Engineer: The target is PtsN, a PTS IIA-like nitrogen-regulatory protein from Spirochaetia, or possibly one domain of it.

Target sequence: MNIVDVLDKNLIKIPLAGNDANTVIEEMVGLLSDALNLGKDAQDDILQAIKRREALGSTGLGKGVAVPHAKTSAVQSVKLVIGVTSHPVDFNAPDNEPVSLFFLVVAPPAALSSHVEVLASIARTCSSAVMMKHIKNAHSADAMYSLFRE

Starting binder, 69 residues: MKLIVEIIDEGTLKLKYGDKEKEYKASPNKSYLSLIKEFLPKVNLDYIIEPVVYLFGLDYLNERIEIEV

Here is the predicted structure of the unmutated complex.
Amino acid sequence: MNIVDVLDKNLIKIPLAGNDANTVIEEMVGLLSDALNLGKDAQDDILQAIKRREALGSTGLGKGVAVPHAKTSAVQSVKLVIGVTSHPVDFNAPDNEPVSLFFLVVAPPAALSSHVEVLASIARTCSSAVMMKHIKNAHSADAMYSLFRE
Amino acid sequence: MKLIVEIIDEGTLKLKYGDKEKEYKASPNKSYLSLIKEFLPKVNLDYIIEPVVYLFGLDYLNERIEIEV
């Protein structure tokens, strides 16, 4: 299961309004919650699961990319939210560079294999200089969606 | 030569490379990738990002990976 298999145009937001790590994650979880029509308790469950995971160690990949992620029963399948901030935010990345590109991934515990495959697909994509150049030039949700569908 | 990366409890990362071995306490202020760079300052992160992100997704105690570096 790769990015294209879980890609949803309604789960892409460019630009994100958040200007720090917490508000960016909250905004992306809010987008997911709205798209799935989740209740407040389910939205908070997702947010807390991501915060618990991030507390074990930053999910910054370097080169301006982070992959906040968690397993939670609040979703029924692997969900991918893509967001780009207007200004890079501090995220404790390994290269000490701020992050502007976020791939937020949540999955039910039963979808462990697919969850891992999507995360690995993101890491592989972000290691490609060609793909990163195209991603940086995608200035709308439609442009980002079309980039991965080609 | 292989880098061995192992999660041995919640927030503890064990790294081994040849005869070199160390345990680190990960925290929200550091990533596993940052700890690997501290352990092997000359490592090229581009070679290790995908296998380390794979380990992130497993989240199991005593999970380990071996990376050719």

Where does this minibinder sit?

Analyst: Its second helix lies across target Leu61 and the helix bearing Val116, Ala120 and Ala123, while its loops meet target Leu56, Ser58 and Asn92. Every structure here is computed, and each outcome rests on a model's rating of the predicted interface, not on measurement.

Engineer: With that design as the template, what does the replacement Ile7Tyr do in the binder's first strand?

Analyst: It ranks about the same, so the template stays. Isoleucine has no steady target contact, and tyrosine only grazes target Leu56.

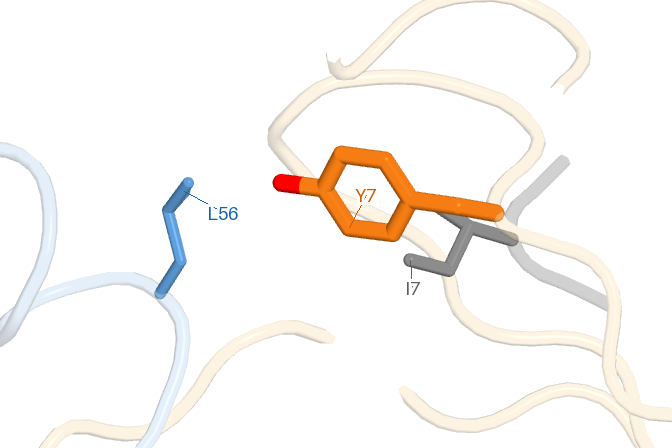
Ile7Tyr near target Leu56, with the old side chain gray, the new one orange and target residues blue. Only one of the repeated predictions is pictured each time, with dashes for its possible hydrogen bonds; the discussion ignores those that don't recur across predictions.

Engineer: And Ile49Leu, in the second helix?

Analyst: This candidate ranks higher and becomes the template. Both residues pack against target Leu61 and Ala123, but binder Tyr54 now reaches target Ala120, and binder Leu58 reaches target Val116. Moving the side chain's branch may help the helix settle.

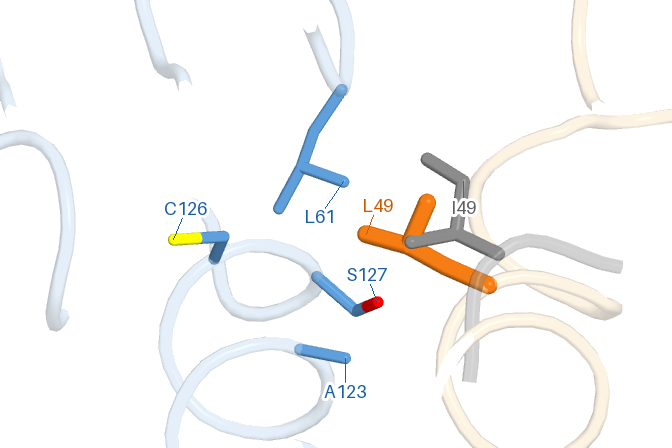
Ile49Leu with target Leu61, Ala123, Cys126 and Ser127.

Engineer: What about Lys30Ala, in a loop, with Leu49Phe?

Analyst: The pair ranks far lower, and the model cannot place the binder with confidence. Lys30 only brushed target Gly57 and Ser58, whereas Leu49 sat against target Leu61 and Ala123. A rigid ring may not fit there, though neither replacement is isolated.

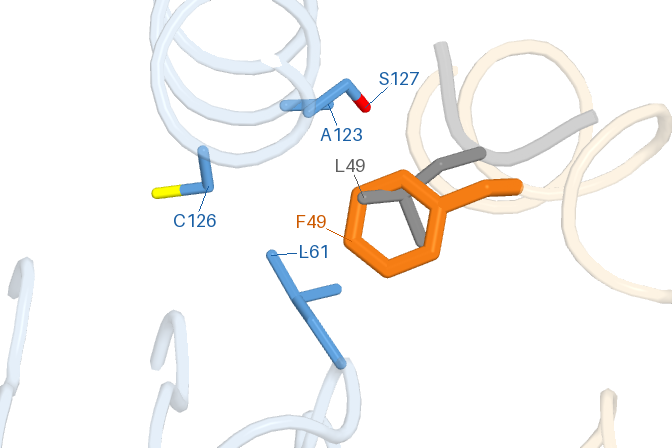
Leu49Phe with target Leu61, Ala123, Cys126 and Ser127.

Engineer: Suppose Leu49Met comes with Phe56Met, further along that helix.

Analyst: That is expected to be a stronger binder, and both carry forward. Met49 keeps the packing on target Leu61 and Ala123. Phe56 only skimmed target Arg53 and His69, but Met56 makes backbone hydrogen bonds with both. Binder Ser27 and Asn29 also gain hydrogen bonds, to target Ser58 and Asn92 respectively. Flexible nonpolar chains may fit more closely, but the credit cannot be divided.

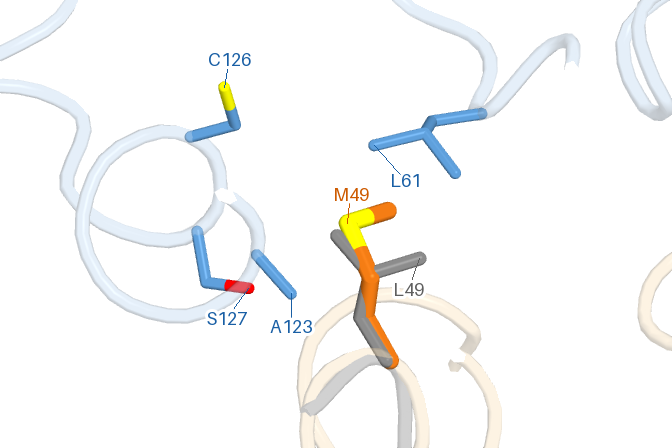
Leu49Met with target Leu61, Ala123, Cys126 and Ser127.

Engineer: How does Asn29His fare in the loop?

Analyst: The ranking holds level, and Asn29 stays. A hydrogen bond to target Asn92 gives way to a faint touch, suggesting that the bond matters little.

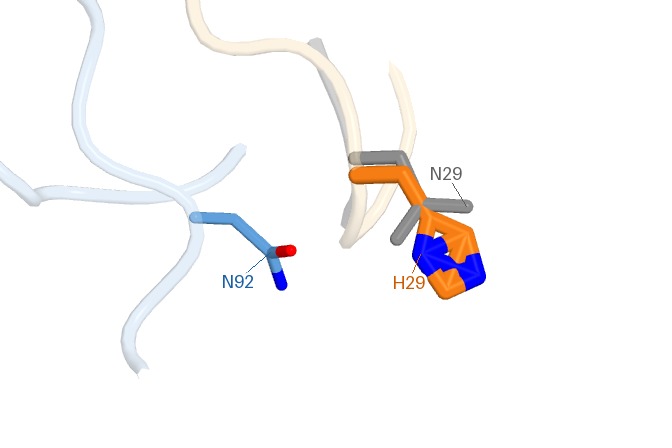
Asn29His beside target Asn92.

Engineer: What about Glu50Gln and Gly57Asn, both in the second helix?

Analyst: A much weaker binder is expected. Gln50 still touches target Ala120 but loses the packing and salt bridge with target Arg124. Asn57 keeps the backbone bond to target Lys71 and adds contacts with target His115, Val116 and Leu119, while binder Asp46 loses its bond to target Ser127. Either the missing charge or crowding where glycine sat could be responsible.

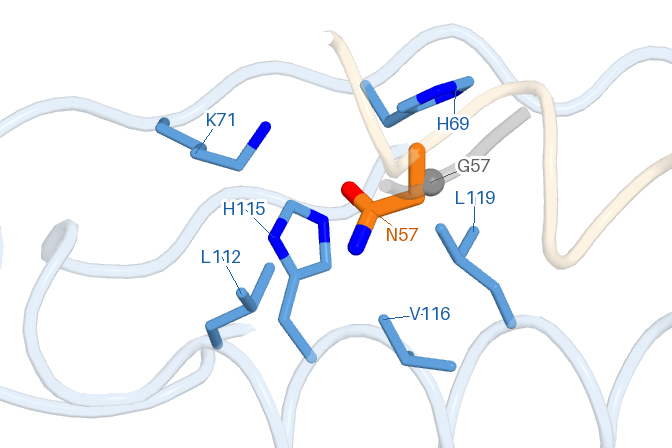
Gly57Asn with target His69, Lys71, Leu112, His115, Val116 and Leu119.

Engineer: And the loop replacement Ala26Tyr?

Analyst: It ranks lower. Tyrosine presses on target Leu56 and Gly57, which alanine only brushed, but binder Ser27 and Pro28 lose backbone bonds to target Ser58 and Asn92. The ring probably shifts the loop.

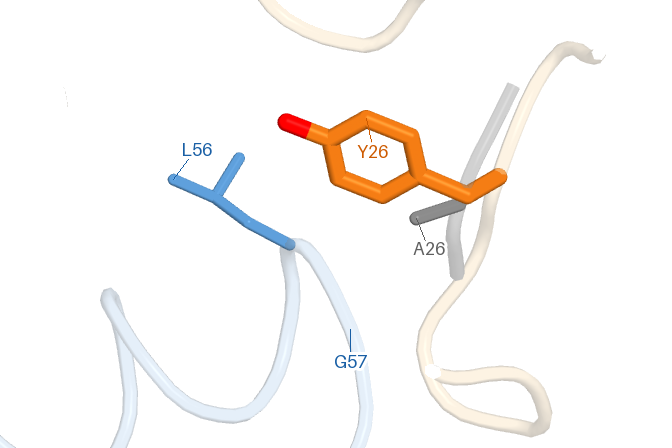
Ala26Tyr beside target Leu56 and Gly57.

Engineer: What about Ala26Gly?

Analyst: There is no real change in rank, so alanine stays. Glycine has no steady target contact, suggesting that alanine's light touch is dispensable.

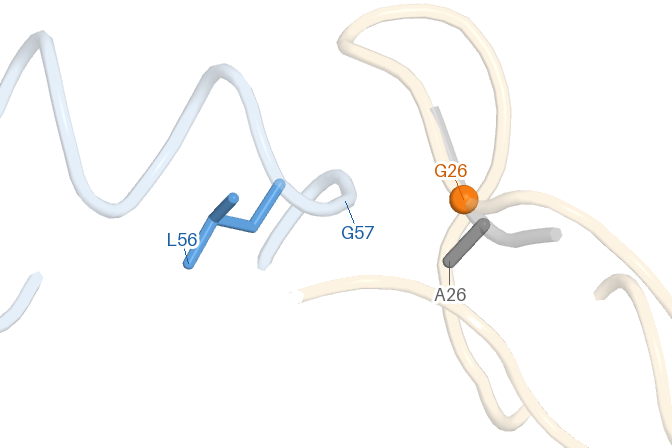
Ala26Gly beside target Leu56 and Gly57.

Engineer: What does Val53His do in the second helix?

Analyst: It ranks far lower, with no reliable binding arrangement predicted. Valine nestles among target Leu61, Leu119 and Ala123, a nonpolar patch that probably cannot accommodate a larger, polar ring.

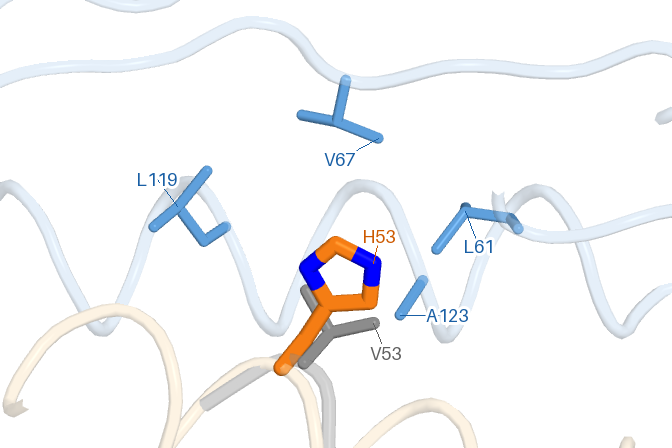
Val53His with target Leu61, Val67, Leu119 and Ala123.

Engineer: How about Glu10Tyr in a loop, plus Leu45Lys in the second helix?

Analyst: This candidate is expected to be a weaker binder. Tyr10 rests on target Leu56 as glutamate did, but Lys45 gives up leucine's packing on target Pro94 and only grazes target Asp95. Backbone bonds to target Ser58, Asn92 and Ser127 also go. Lost nonpolar packing is a plausible cause, though the tyrosine may contribute.

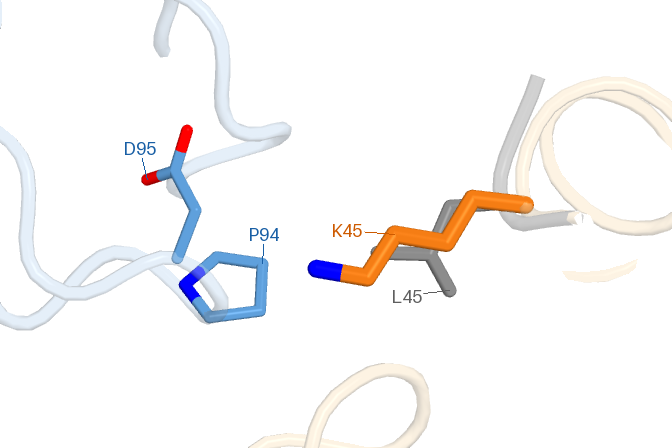
Leu45Lys beside target Pro94 and Asp95.

Engineer: And Met56Ala?

Analyst: It ranks below the template. The backbone bonds to target Arg53 and His69 fade to slight contact, and binder Val53 slips off target Leu61. Methionine's longer side chain may help hold the backbone in position.

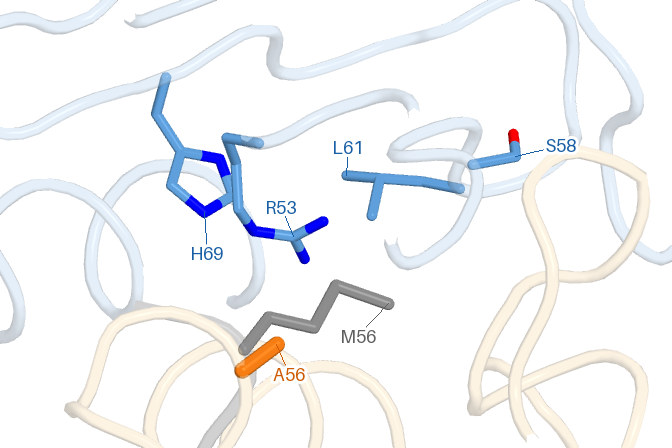
Met56Ala with target Arg53, Ser58, Leu61 and His69.

Engineer: What happens with Leu33Glu, in the first helix?

Analyst: The rank falls sharply. Leucine packs on target Leu61 and Pro94, while glutamate keeps only Pro94. A charged group is likely costly against this nonpolar surface, where it would have to shed water.

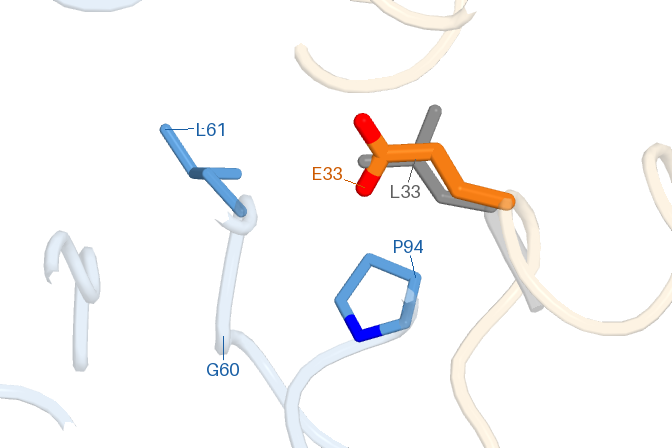
Leu33Glu with target Gly60, Leu61 and Pro94.

Engineer: And Asp46Glu, in the second helix?

Analyst: It ranks alongside the template, which keeps aspartate. Both acids make a salt bridge with target Lys63 and a backbone bond to target Ser127. Glutamate's extra packing on Lys63 brings no evident benefit.

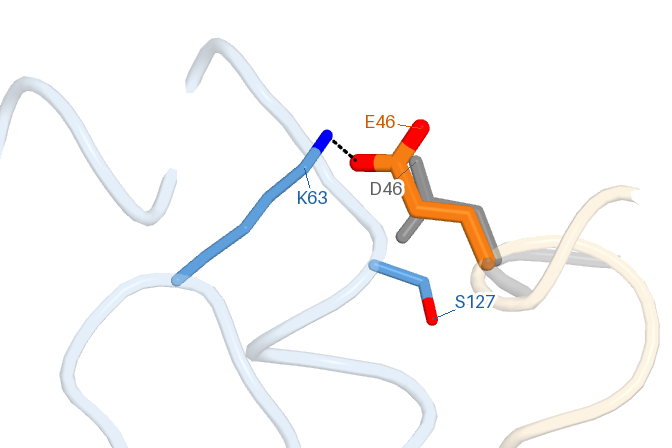
Asp46Glu with target Lys63 and Ser127.

Engineer: What about Ser27Ala with Lys30Leu, in the same loop?

Analyst: The ranking is essentially unchanged, and neither is kept. Ala27 loses serine's backbone bond to target Ser58 and only skims target Ala55 through Ser58. Leu30 brushes target Gly57 and Ser58 as lysine did, so these side chains seem to carry little.

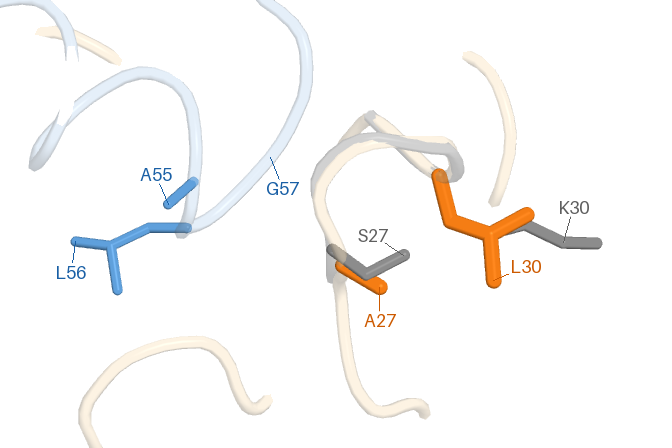
Ser27Ala and Lys30Leu near target Ala55, Leu56 and Gly57.

Engineer: How does Asn29Thr compare?

Analyst: It ranks about even, leaving the template as it is. Threonine packs on target Asn92 in place of the hydrogen bond, and the backbone bond to target Ser58 passes from binder Ser27 to Lys30.

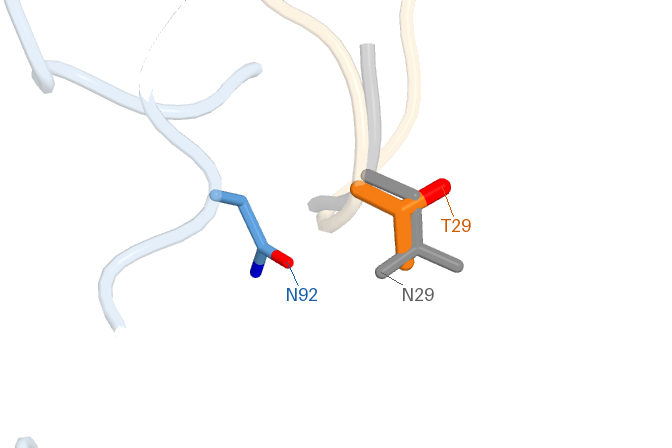
Asn29Thr beside target Asn92.

Engineer: And Glu10Asp?

Analyst: Predicted binding is much the same, so glutamate stays. The shorter acid scarcely reaches target Leu56, but binder Ala26 and Ser27 pick up contacts with it, perhaps compensating.

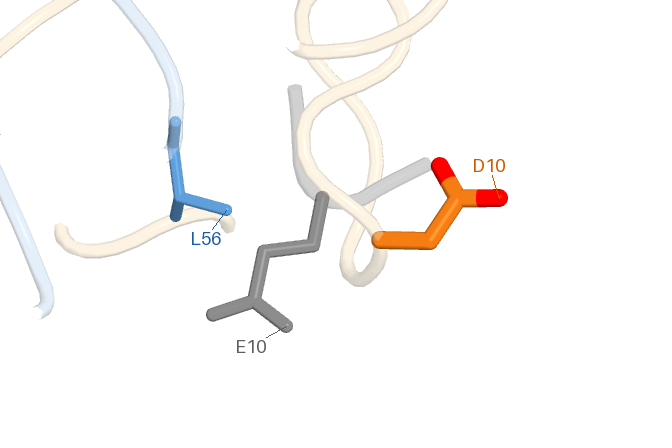
Glu10Asp beside target Leu56.

Engineer: What does Tyr54Arg do in the second helix?

Analyst: It ranks higher and becomes the template. Arginine keeps tyrosine's packing on target Val116 and Ala120, presumably through its long nonpolar stem. It also brings a like charge near target Arg124, so these contacts do not explain the gain.

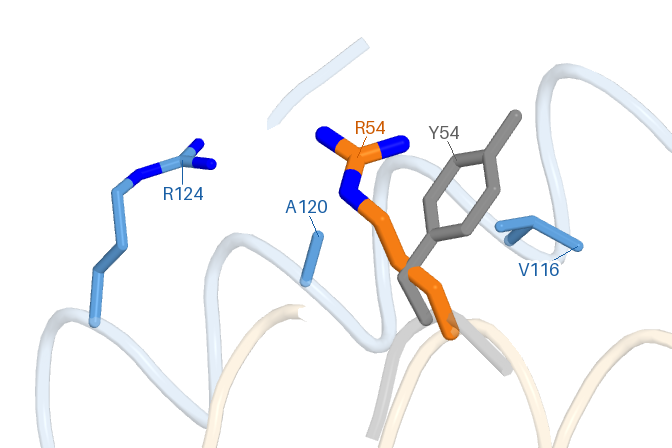
Tyr54Arg with target Val116, Ala120 and Arg124.

Engineer: And Ser27Asn with Asn29Lys, in the loop?

Analyst: Together they are expected to make a stronger binder, and both are kept. Asn27 skims target Ala55 through Ser58, as serine does in the current template. Lys29 packs on target Asn92, which asparagine by now only grazed, and binder Ala26 settles onto target Leu56. The loop may sit more snugly, but Thr29 also packed on Asn92 without benefit, and neither replacement is isolated.

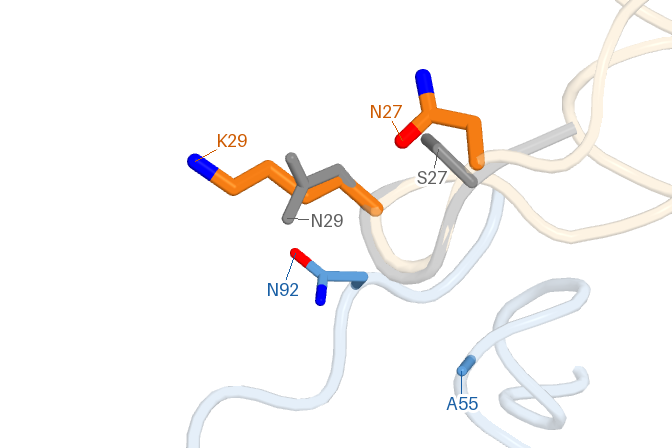
Ser27Asn and Asn29Lys with target Ala55 and Asn92.

Engineer: Which design is best overall?

Analyst: That last candidate, which ranks far higher than the start and has a confidently predicted interface. It carries Ser27Asn, Asn29Lys, Ile49Met, Tyr54Arg and Phe56Met.

Final sequence: MKLIVEIIDEGTLKLKYGDKEKEYKANPKKSYLSLIKEFLPKVNLDYIMEPVVRLMGLDYLNERIEIEV

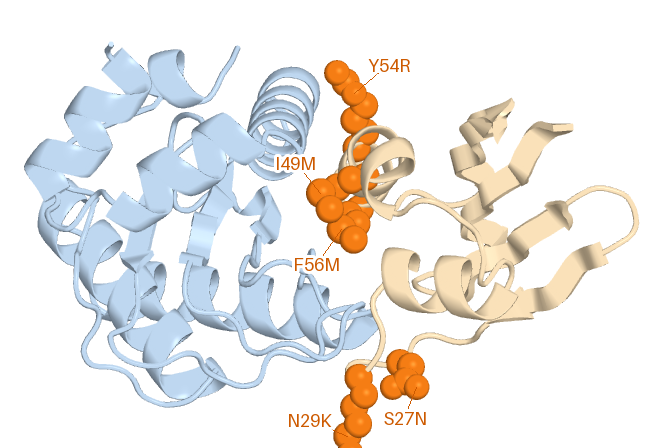
The whole final complex, with the target pale blue, the binder pale orange and side chains that differ from the start as orange spheres.

Engineer: So what does this target want from a binder?

Analyst: The predictions favor a nonpolar core around target Leu61, Pro94, Leu119 and Ala123, supplied by binder Leu33, Leu45, Met49 and Val53. Methionine also suits binder position 56, by target Arg53 and His69. Around that core, they favor an acid at binder position 46 for target Lys63, and arginine at 54, which covers target Val116 and Ala120 and, in the final model, forms a salt bridge with target Glu117. Binder Glu50, facing target Arg124, and Gly57 are best retained, though they were only changed together.

The binder's loop from 27 to 30 is more tolerant, with Asn27 and Lys29 favored as a pair. The predictions argue against a charge at binder position 33, histidine at 53, a bulky ring at 26 and trimming 56 to alanine. Less certainly, since each came with another replacement, they disfavor phenylalanine at 49 and lysine at 45.